# Designing a minibinder for cytoplasmic dynein 1 intermediate chain 2

Target sequence: MNSKAGISEMFEGHQGPITGIHCHAAVGAVDFSHLFVTSSFDWTVKLWTTKNNKPLYSFEDNSDYVYDVMWSPTHPALFACVDGMGRLDLWNLNNDTEVPTASISVEGNPALNRVRWTHSGREIAVGDSEGQIVIYDVGEQIAVPRNDEWARFGRTLAEINANRADAEEEAATRIPA

Starting binder: RRFSKADRARLRELHLRIRAQGVELPDDSFFAAIREDPSILDGADLSEDDKDLLVDFARSTGERIRLN

The predicted pose of the binder on its target:
Amino acid sequence: MNSKAGISEMFEGHQGPITGIHCHAAVGAVDFSHLFVTSSFDWTVKLWTTKNNKPLYSFEDNSDYVYDVMWSPTHPALFACVDGMGRLDLWNLNNDTEVPTASISVEGNPALNRVRWTHSGREIAVGDSEGQIVIYDVGEQIAVPRNDEWARFGRTLAEINANRADAEEEAATRIPA
Amino acid sequence: RRFSKADRARLRELHLRIRAQGVELPDDSFFAAIREDPSILDGADLSEDDKDLLVDFARSTGERIRLN
């Protein structure tokens, strides 16, 4: 039995099991529905566009399995991820792509297995390996987008993509003789 | 002991190497497993310096678990 010829493209880049996939959800002035984020046991979160089968960016700040990832439903540049060391990270890509905007370590460092924003974008539910569910209030300063946030994220993505293209060009010129 | 950005990148590289060697790892946390039983690293082809880095990091995370 053959699979249908419905495979559009294969997205390769993770070096371990993929644990979460989430498509961009915040509706606003600019359409970002082509973006998605992934989490993996390779300790990374990756940012992708459906328009390119290579990652736009790799988030390598975690130091254990990343179990889940989810975009904010209301803020276009914001997502949350959780890891096996008890860390909940909030990433605002309009602030910084190398460090989380906020990071919380759960006491006792249980593996955090699931993360979900509530519909309002103001709270985050986190489920852990001990069967506990904790609800975090994100705070208005982090959770609420500015009026120009979509335009800003458009510019941030252009910069991310330009940096990715420069890195690929640099790698190609280092081919051994 | 503080762990630099380079140390963290090395730790990730070592994890991927250990995984590629087929070492059986738990599903919950890589470093919790090392903290509980460092001898799981004996099955991996690693230098002593690399094993020490992994163990040192695992122990540092364990200390933060007990903040009370």
């Amino acid at each position: 039995m053959n699979s249908k010829a419905g495979i559009s493209e294969m997205f390769e880049g993770h070096q371990g099991p993929i644990t979460g996939i989430h498509c961009h959800a915040a509706v606003g002035a600019v359409d970002f529905s082509h973006l998605f984020v992934t989490s993996s046991f390779d300790w990374t979160v990756k940012l992708w566009t459906t328009k390119n089968n290579k990652p736009l960016y790799s988030f390598e700040d975690n130091s254990d399995y990343v179990y889940d990832v989810m975009w904010s439903p209301t803020h276009p540049a914001l997502f949350a991820c959780v890891d096996g060391m008890g860390r909940l990270d909030l990433w605002n890509l309009n602030n910084d792509t190398e460090v989380p905007t906020a990071s919380i370590s759960v006491e006792g460092n249980p593996a955090l297995n699931r993360v979900r924003w509530t519909h309002s974008g103001r709270e985050i539910a986190v489920g852990d390996s001990e069967g506990q569910i904790v609800i975090y209030d994100v705070g208005e300063q982090i959770a609420v987008p500015r009026n120009d946030e979509w335009a800003r994220f458009g510019r941030t993505l252009a910069e991310i993509n330009a940096n990715r293209a420069d890195a690929e060009e640099e790698a190609a010129t280092r081919i051994p003789a | 002991r503080r762990f630099s950005k380079a140390d963290r990148a090395r730790l990730r590289e070592l994890h991927l190497r250990i995984r590629a060697q087929g070492v059986e790892l738990p599903d919950d946390s890589f470093f919790a497993a090392i903290r509980e039983d460092p001898s799981i690293l004996d099955g991996a082809d690693l230098s002593e310096d690399d094993k020490d880095l992994l163990v040192d990091f695992a122990r540092s995370t364990g200390e933060r678990i007990r903040l009370n």

All structures and binding changes here come from computer prediction, not laboratory measurement.

## Around target Asp64 and Trp43

True or false: the R19M+S29I mutant is predicted to bind less tightly than the baseline, which for now is the starting binder. True, it binds less tightly in the model. Binder Arg19 originally rests on target Phe41, while Ser29, in a loop, hydrogen-bonds to target Asp64 and touches Gly84. Isoleucine cannot supply that bond, but the mutant has no reliable placement, and neither replacement can be singled out.

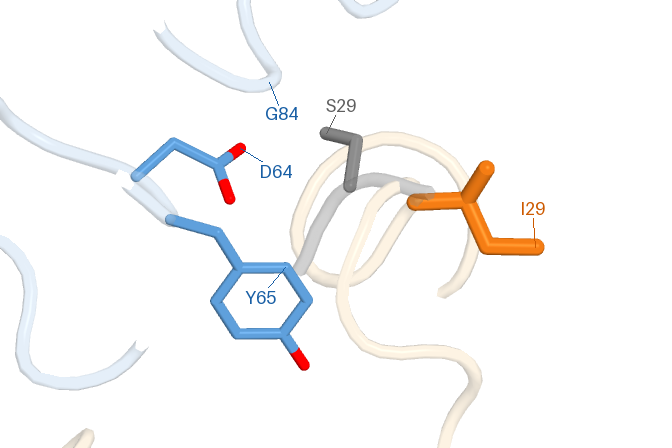
S29I near target Asp64, Tyr65 and Gly84, with the mutant overlaid on the earlier pose (old side chain gray, new one orange, target residues blue). Dashes in these pictures mark polar contacts in a single prediction; the text counts only contacts that most of the models share.

Does the F31N mutant show enhanced predicted affinity over the baseline? Yes, greatly enhanced. Phe31, in the binder's second helix, lies against target Trp43, Ser63 and Met85. Asparagine gives up that packing, keeps the backbone hydrogen bond to target Asp64, and adds bonds to Asp64 and the Ser63 backbone. This polar loop seems to favor a small hydrogen-bonding partner over a ring. F31N becomes the baseline.

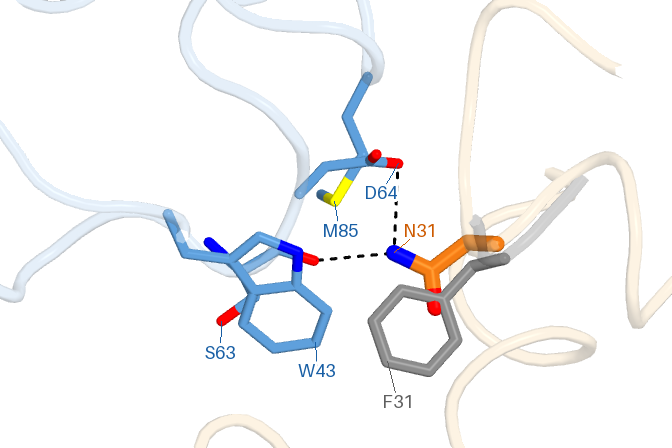
F31N beside target Trp43, Ser63, Asp64 and Met85.

How is predicted binding affected by L11H? Negatively. Leucine and histidine at this first-helix position both contact target Trp43, but in the mutant, binder Phe57 loses its contact with target Ser63. A flat, polar imidazole may cover the tryptophan less well than leucine does. Leu11 stays.

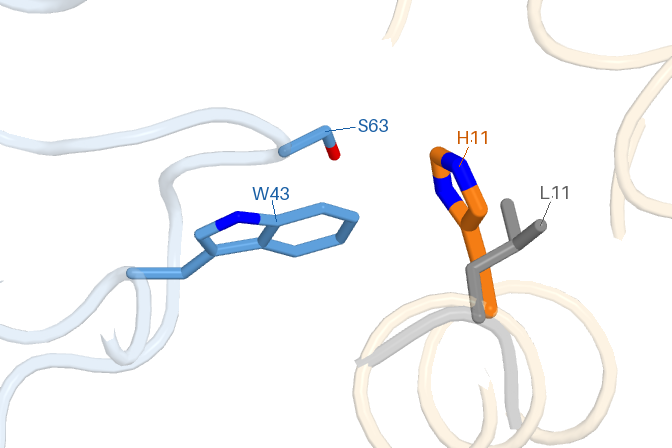
L11H next to target Trp43 and Ser63.

True or false: L25I weakens predicted binding relative to the baseline. False; binding is roughly equal. This binder loop residue only grazes target Tyr65 in either form, so moving a methyl branch probably matters little. The baseline is unchanged.

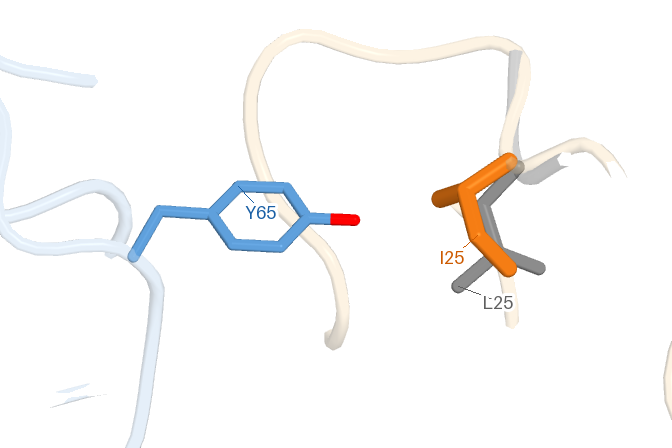
L25I near target Tyr65.

## The binder's first helix

Does the R12P+F57G mutant gain predicted affinity? No, it is sharply diminished. In the baseline, binder Arg12 lies along target Trp43, Thr44 and Glu60, forming a salt bridge with the last, and Phe57 in the fourth helix touches target Ser63. The mutant cannot be placed with confidence. Proline disrupts helices and glycine removes the whole side chain, so either could be responsible. Both are dropped.

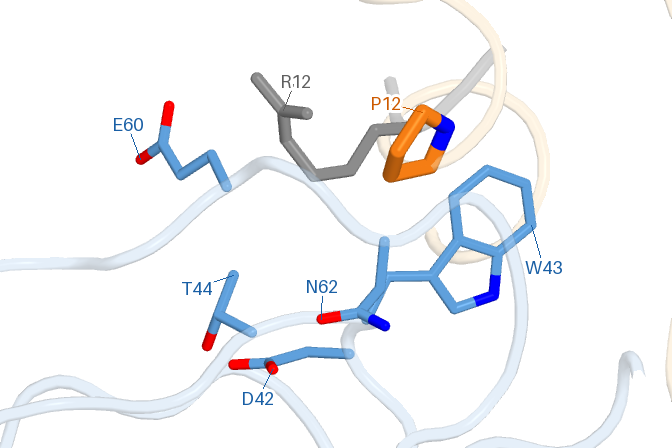
R12P, overlaid on the earlier pose, near target Asp42, Trp43, Thr44 and Glu60.

What does R8L do to predicted binding? It weakens it greatly. Arginine and leucine alike only brush target Ser63, and the mutant even gains a backbone hydrogen bond from binder Asp27 to target Tyr67. The contacts do not explain the loss, though removing a positive charge near an acidic surface could matter. Arg8 stays.

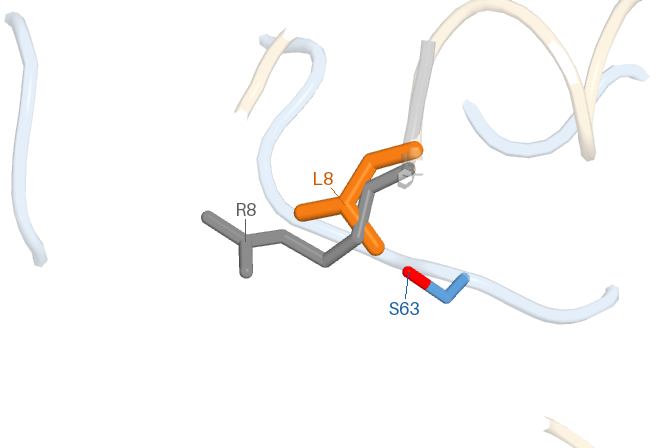
R8L near target Ser63.

True or false: the R12Q+R19E mutant is expected to bind less tightly than the baseline. True. Binder Gln12 keeps contact with target Trp43 but loses Thr44 and the Glu60 salt bridge. Glu19 trades arginine's packing on target Pro17 and Phe41 for a hydrogen bond to Tyr65. Together they remove two positive charges and add a negative one, plausibly a poor match for the target's nearby carboxylates. Neither is kept.

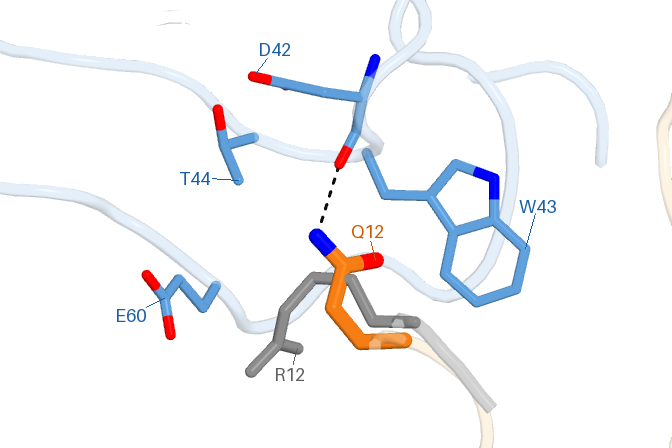
R12Q beside target Asp42, Trp43, Thr44 and Glu60.

Does L11W enhance modelled affinity? No, it diminishes it. The larger ring reaches target Ser63 as well as Trp43. Binder Arg8 gains a salt bridge to target Asp61, and the binder's loop gains backbone bonds to target Tyr65 and Tyr67. However, binder His15 loses target Asp42, and binder Phe57 loses Ser63. The bulk may unsettle neighboring residues, and leucine remains.

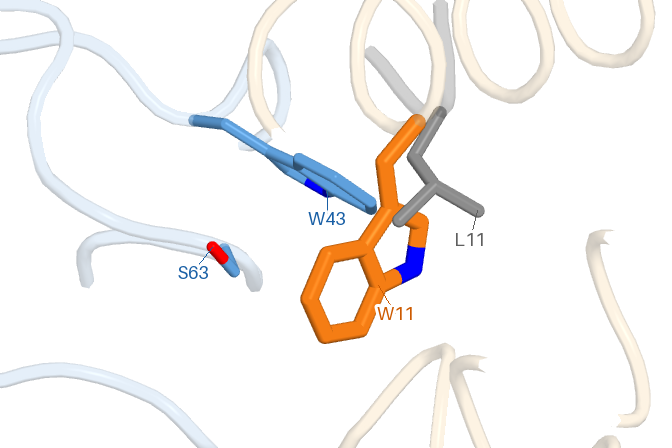
L11W against target Trp43 and Ser63.

## The target's aromatic surface

How is computed binding affected by F30H? Very negatively. Like phenylalanine, histidine in this second-helix position packs against target Trp43 and Tyr65 and bonds through its backbone to Asp64. Elsewhere, binder Arg19 loses target Phe41. With the same partners at position 30, the likely difference is that a smaller, more polar ring suits these aromatics poorly. Phe30 stays.

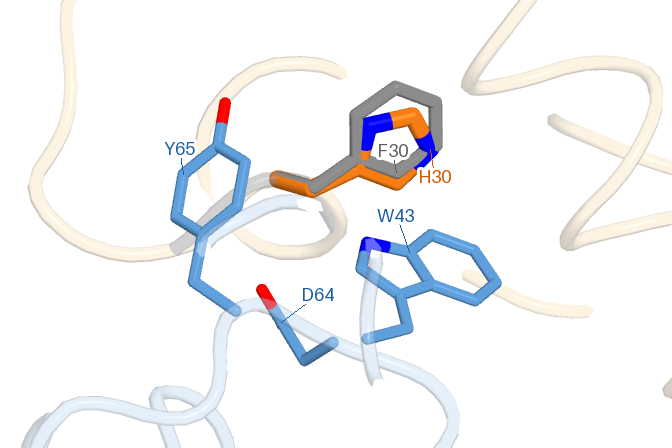
F30H among target Trp43, Asp64 and Tyr65.

True or false: the H15A+L25I mutant has weaker predicted binding than the baseline. False; it binds more tightly in the model. Binder His15, in the first helix, hydrogen-bonds to the backbone of target Phe41 and touches Asp42, Trp43 and Tyr65. Alanine retains only Trp43, and binder Arg12 stops packing against target Glu60. Ile25 still just skims target Tyr65.

Since L25I alone makes little difference, H15A probably supplies the gain. The lost contacts cannot explain it, but alanine favors helices and may relieve crowding. Both replacements enter the baseline.

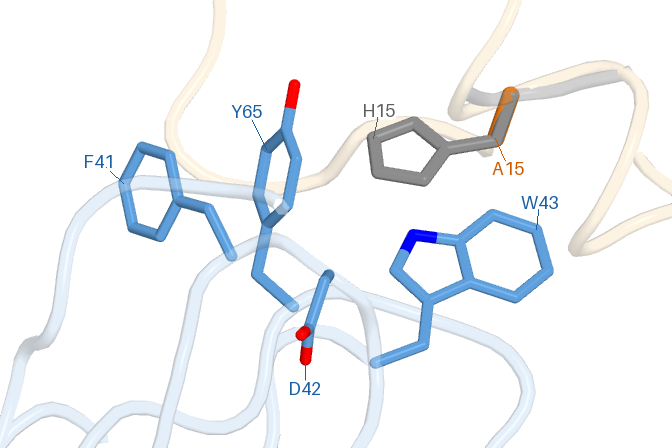
H15A near target Phe41, Asp42, Trp43 and Tyr65.

Does the R19W mutant show higher predicted affinity than this new baseline? No, lower. Binder Arg19 now rests only on target Pro17, whereas tryptophan touches both Pro17 and Phe41. The extra contact brings no benefit, perhaps because arginine's charge or flexibility is worth more here. Arg19 is retained.

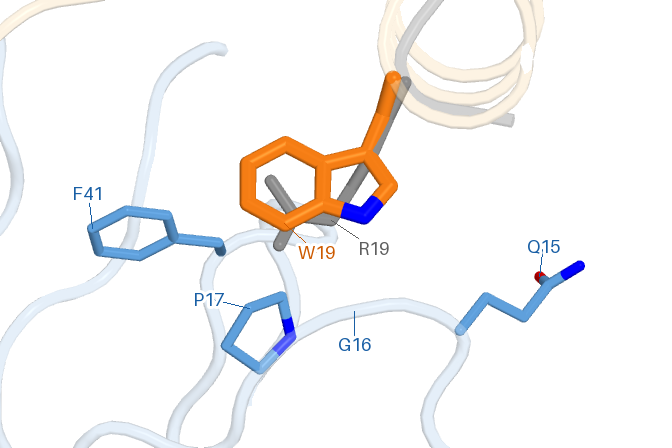
R19W beside target Gln15, Gly16, Pro17 and Phe41.

How does predicted binding respond to F30Y? Negatively. Tyrosine preserves the packing on target Trp43 and Tyr65 and the backbone bond to Asp64, but its hydroxyl gains no hydrogen bond to the target. Taken with the histidine result, this suggests that the site prefers a wholly nonpolar ring. The baseline keeps phenylalanine.

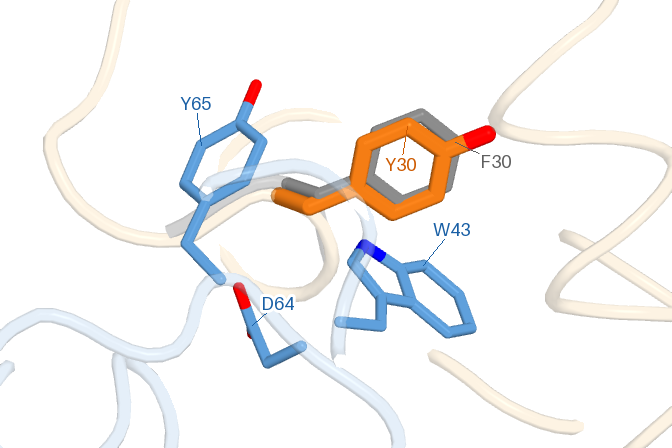
F30Y among target Trp43, Asp64 and Tyr65.

## The binder's loops

True or false: the D27E+F30Y mutant is predicted to bind less tightly than the baseline. True, and by a wide margin. Binder residue 27 makes only glancing contact with target Tyr65 as either acid, and Tyr30 keeps phenylalanine's partners. F30Y is unfavorable by itself, but the contacts do not show why the pair does so much worse than the baseline. It is set aside.

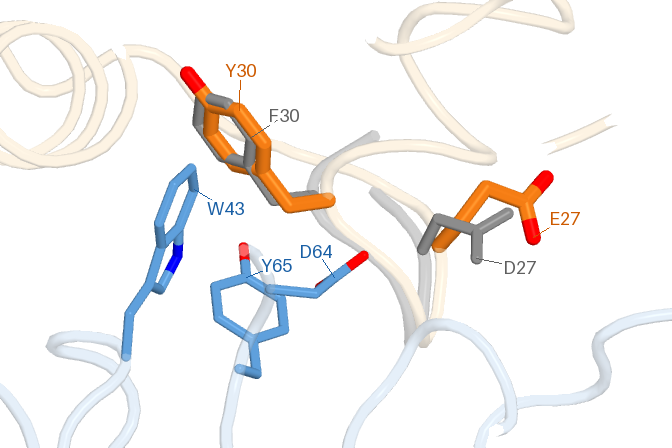
D27E+F30Y near target Trp43, Asp64 and Tyr65.

Does D28P+F30Y enhance expected affinity? No, it diminishes it. Binder Pro28 keeps aspartate's backbone bond to target Tyr67 and its contact with Ser129, and adds Ala111. Binder Ile25 gains a backbone bond to target Tyr65, Arg12 packs on target Glu60 again, and Tyr30 has the usual partners. F30Y alone also loses ground, so proline may be tolerated, but it does not rescue the mutant. Neither is carried forward.

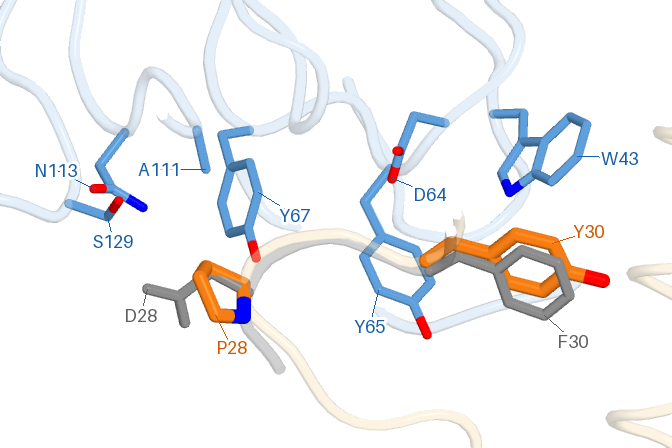
D28P+F30Y with target Trp43, Asp64, Tyr65, Tyr67, Ala111 and Ser129.

How is modelled binding affected by D27E+R64G? It isn't, really. Before and after, binder residue 27 only grazes target Tyr65, and residue 64, in the loop following the fourth helix, only grazes target Asn109. Both appear peripheral, and D27E seems harmless in this pairing. The baseline stands.

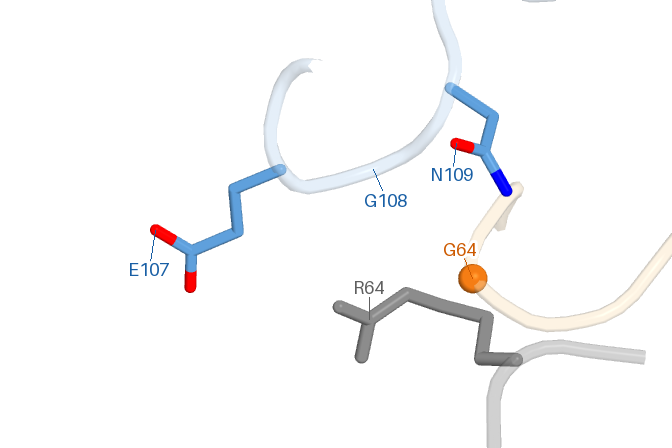
R64G near target Glu107, Gly108 and Asn109.

## The first helix's leucines

True or false: L11M lowers predicted affinity relative to the baseline. True. Methionine is hydrophobic and still touches target Trp43, so the contacts offer no explanation. With histidine and tryptophan also falling short, leucine's compact, branched shape may matter as much as its nonpolar character. Leu11 stays.

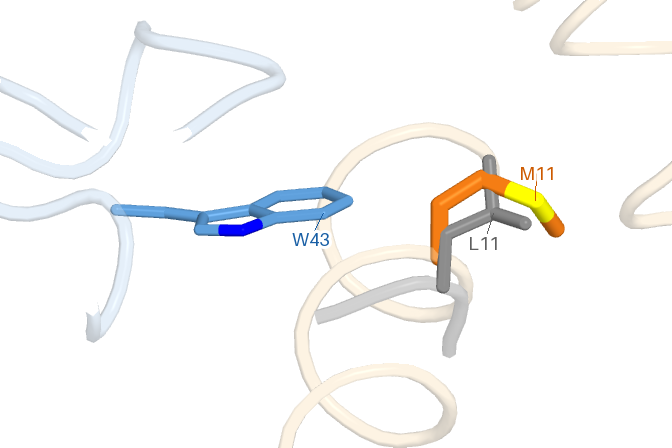
L11M against target Trp43.

Does the L16I+D27E mutant show enhanced computed affinity? No, it is comparable. Binder Ile16 lies against target Gln15 and Asp42 just as leucine does, Glu27 stays at the fringe of target Tyr65, and binder Arg12 regains packing on target Glu60. These conservative replacements seem tolerated together, but neither is adopted.

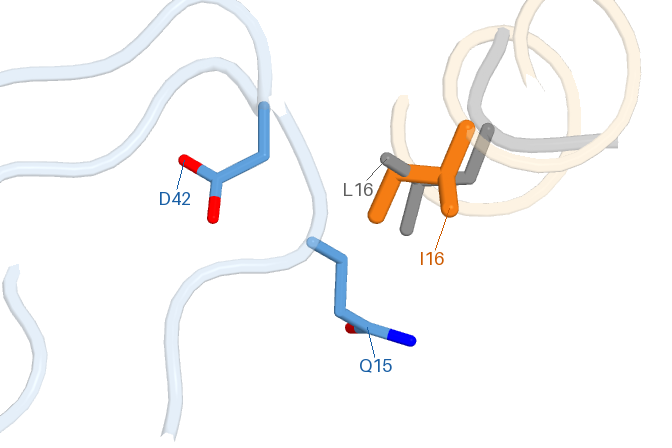
L16I beside target Gln15 and Asp42.

How is predicted binding affected by L11I+L16F? Very negatively. Binder Ile11 still meets target Trp43, while Phe16 keeps target Gln15 but exchanges Asp42 for Gly16. Other binder residues change partners too: Arg12 moves from target Thr44 to Glu60, Arg19 moves from Pro17 to Tyr65, Phe57 gains Trp43, and Thr61 loses Met85. The altered shapes may reseat the first helix, though their effects cannot be separated. Both are dropped.

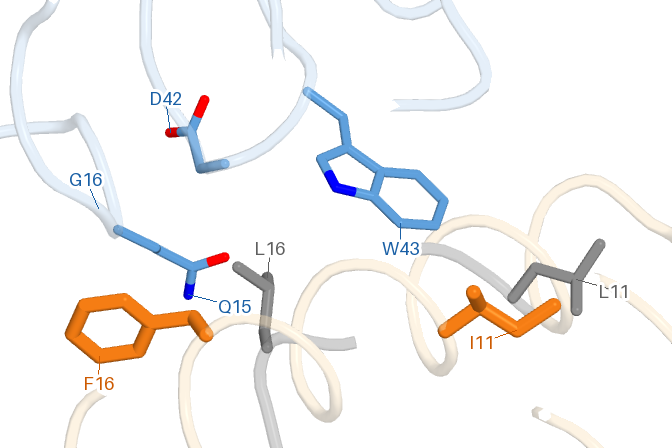
L11I+L16F with target Gln15, Gly16, Asp42 and Trp43.

## What this target wants from a binder

The best design carries H15A+L25I+F31N. It has a confidently modelled interface and is predicted to bind far better than the starting binder.

Final binder: RRFSKADRARLRELALRIRAQGVEIPDDSFNAAIREDPSILDGADLSEDDKDLLVDFARSTGERIRLN

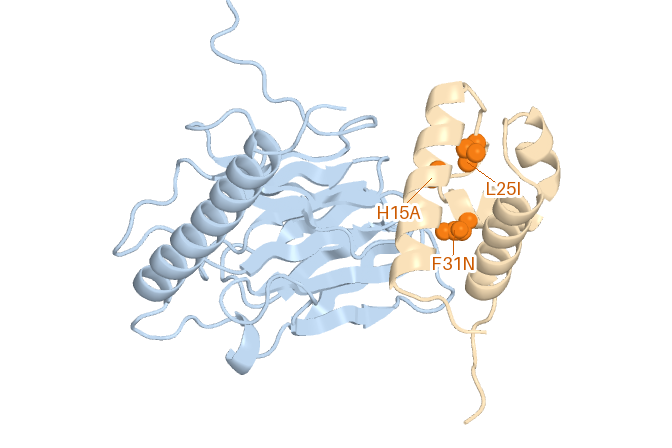
The final complex, with the target pale blue, the binder pale orange and side chains that differ from the start as orange spheres.

The predictions favor nonpolar cover for target Trp43 and Tyr65. Binder Phe30 meets both, and Leu11 and Ala15 add to the packing on Trp43. These positions appear to need a plain aromatic ring, leucine's particular shape and a small side chain, respectively.

At target Ser63 and Asp64, the predictions favor hydrogen bonding, above all from binder Asn31, with Ser29 and the Phe30 backbone also bonding to Asp64. Around this center, the binder's Asp28 backbone bonds to target Tyr67, an aliphatic residue at 16 rests on target Gln15 and Asp42, and Phe57 and Thr61 touch target Met85.

They also favor keeping the binder's arginines at 8, 12 and 19, although Arg12 is only ever replaced alongside another residue. Binder positions 25, 27 and 64 look more forgiving. The changes to avoid are polar rings at 30, a return to bulky rings at 15 or 31, departures from leucine at 11 and loss of positive charge along the first helix. Extra contacts alone are no assurance of better predicted binding.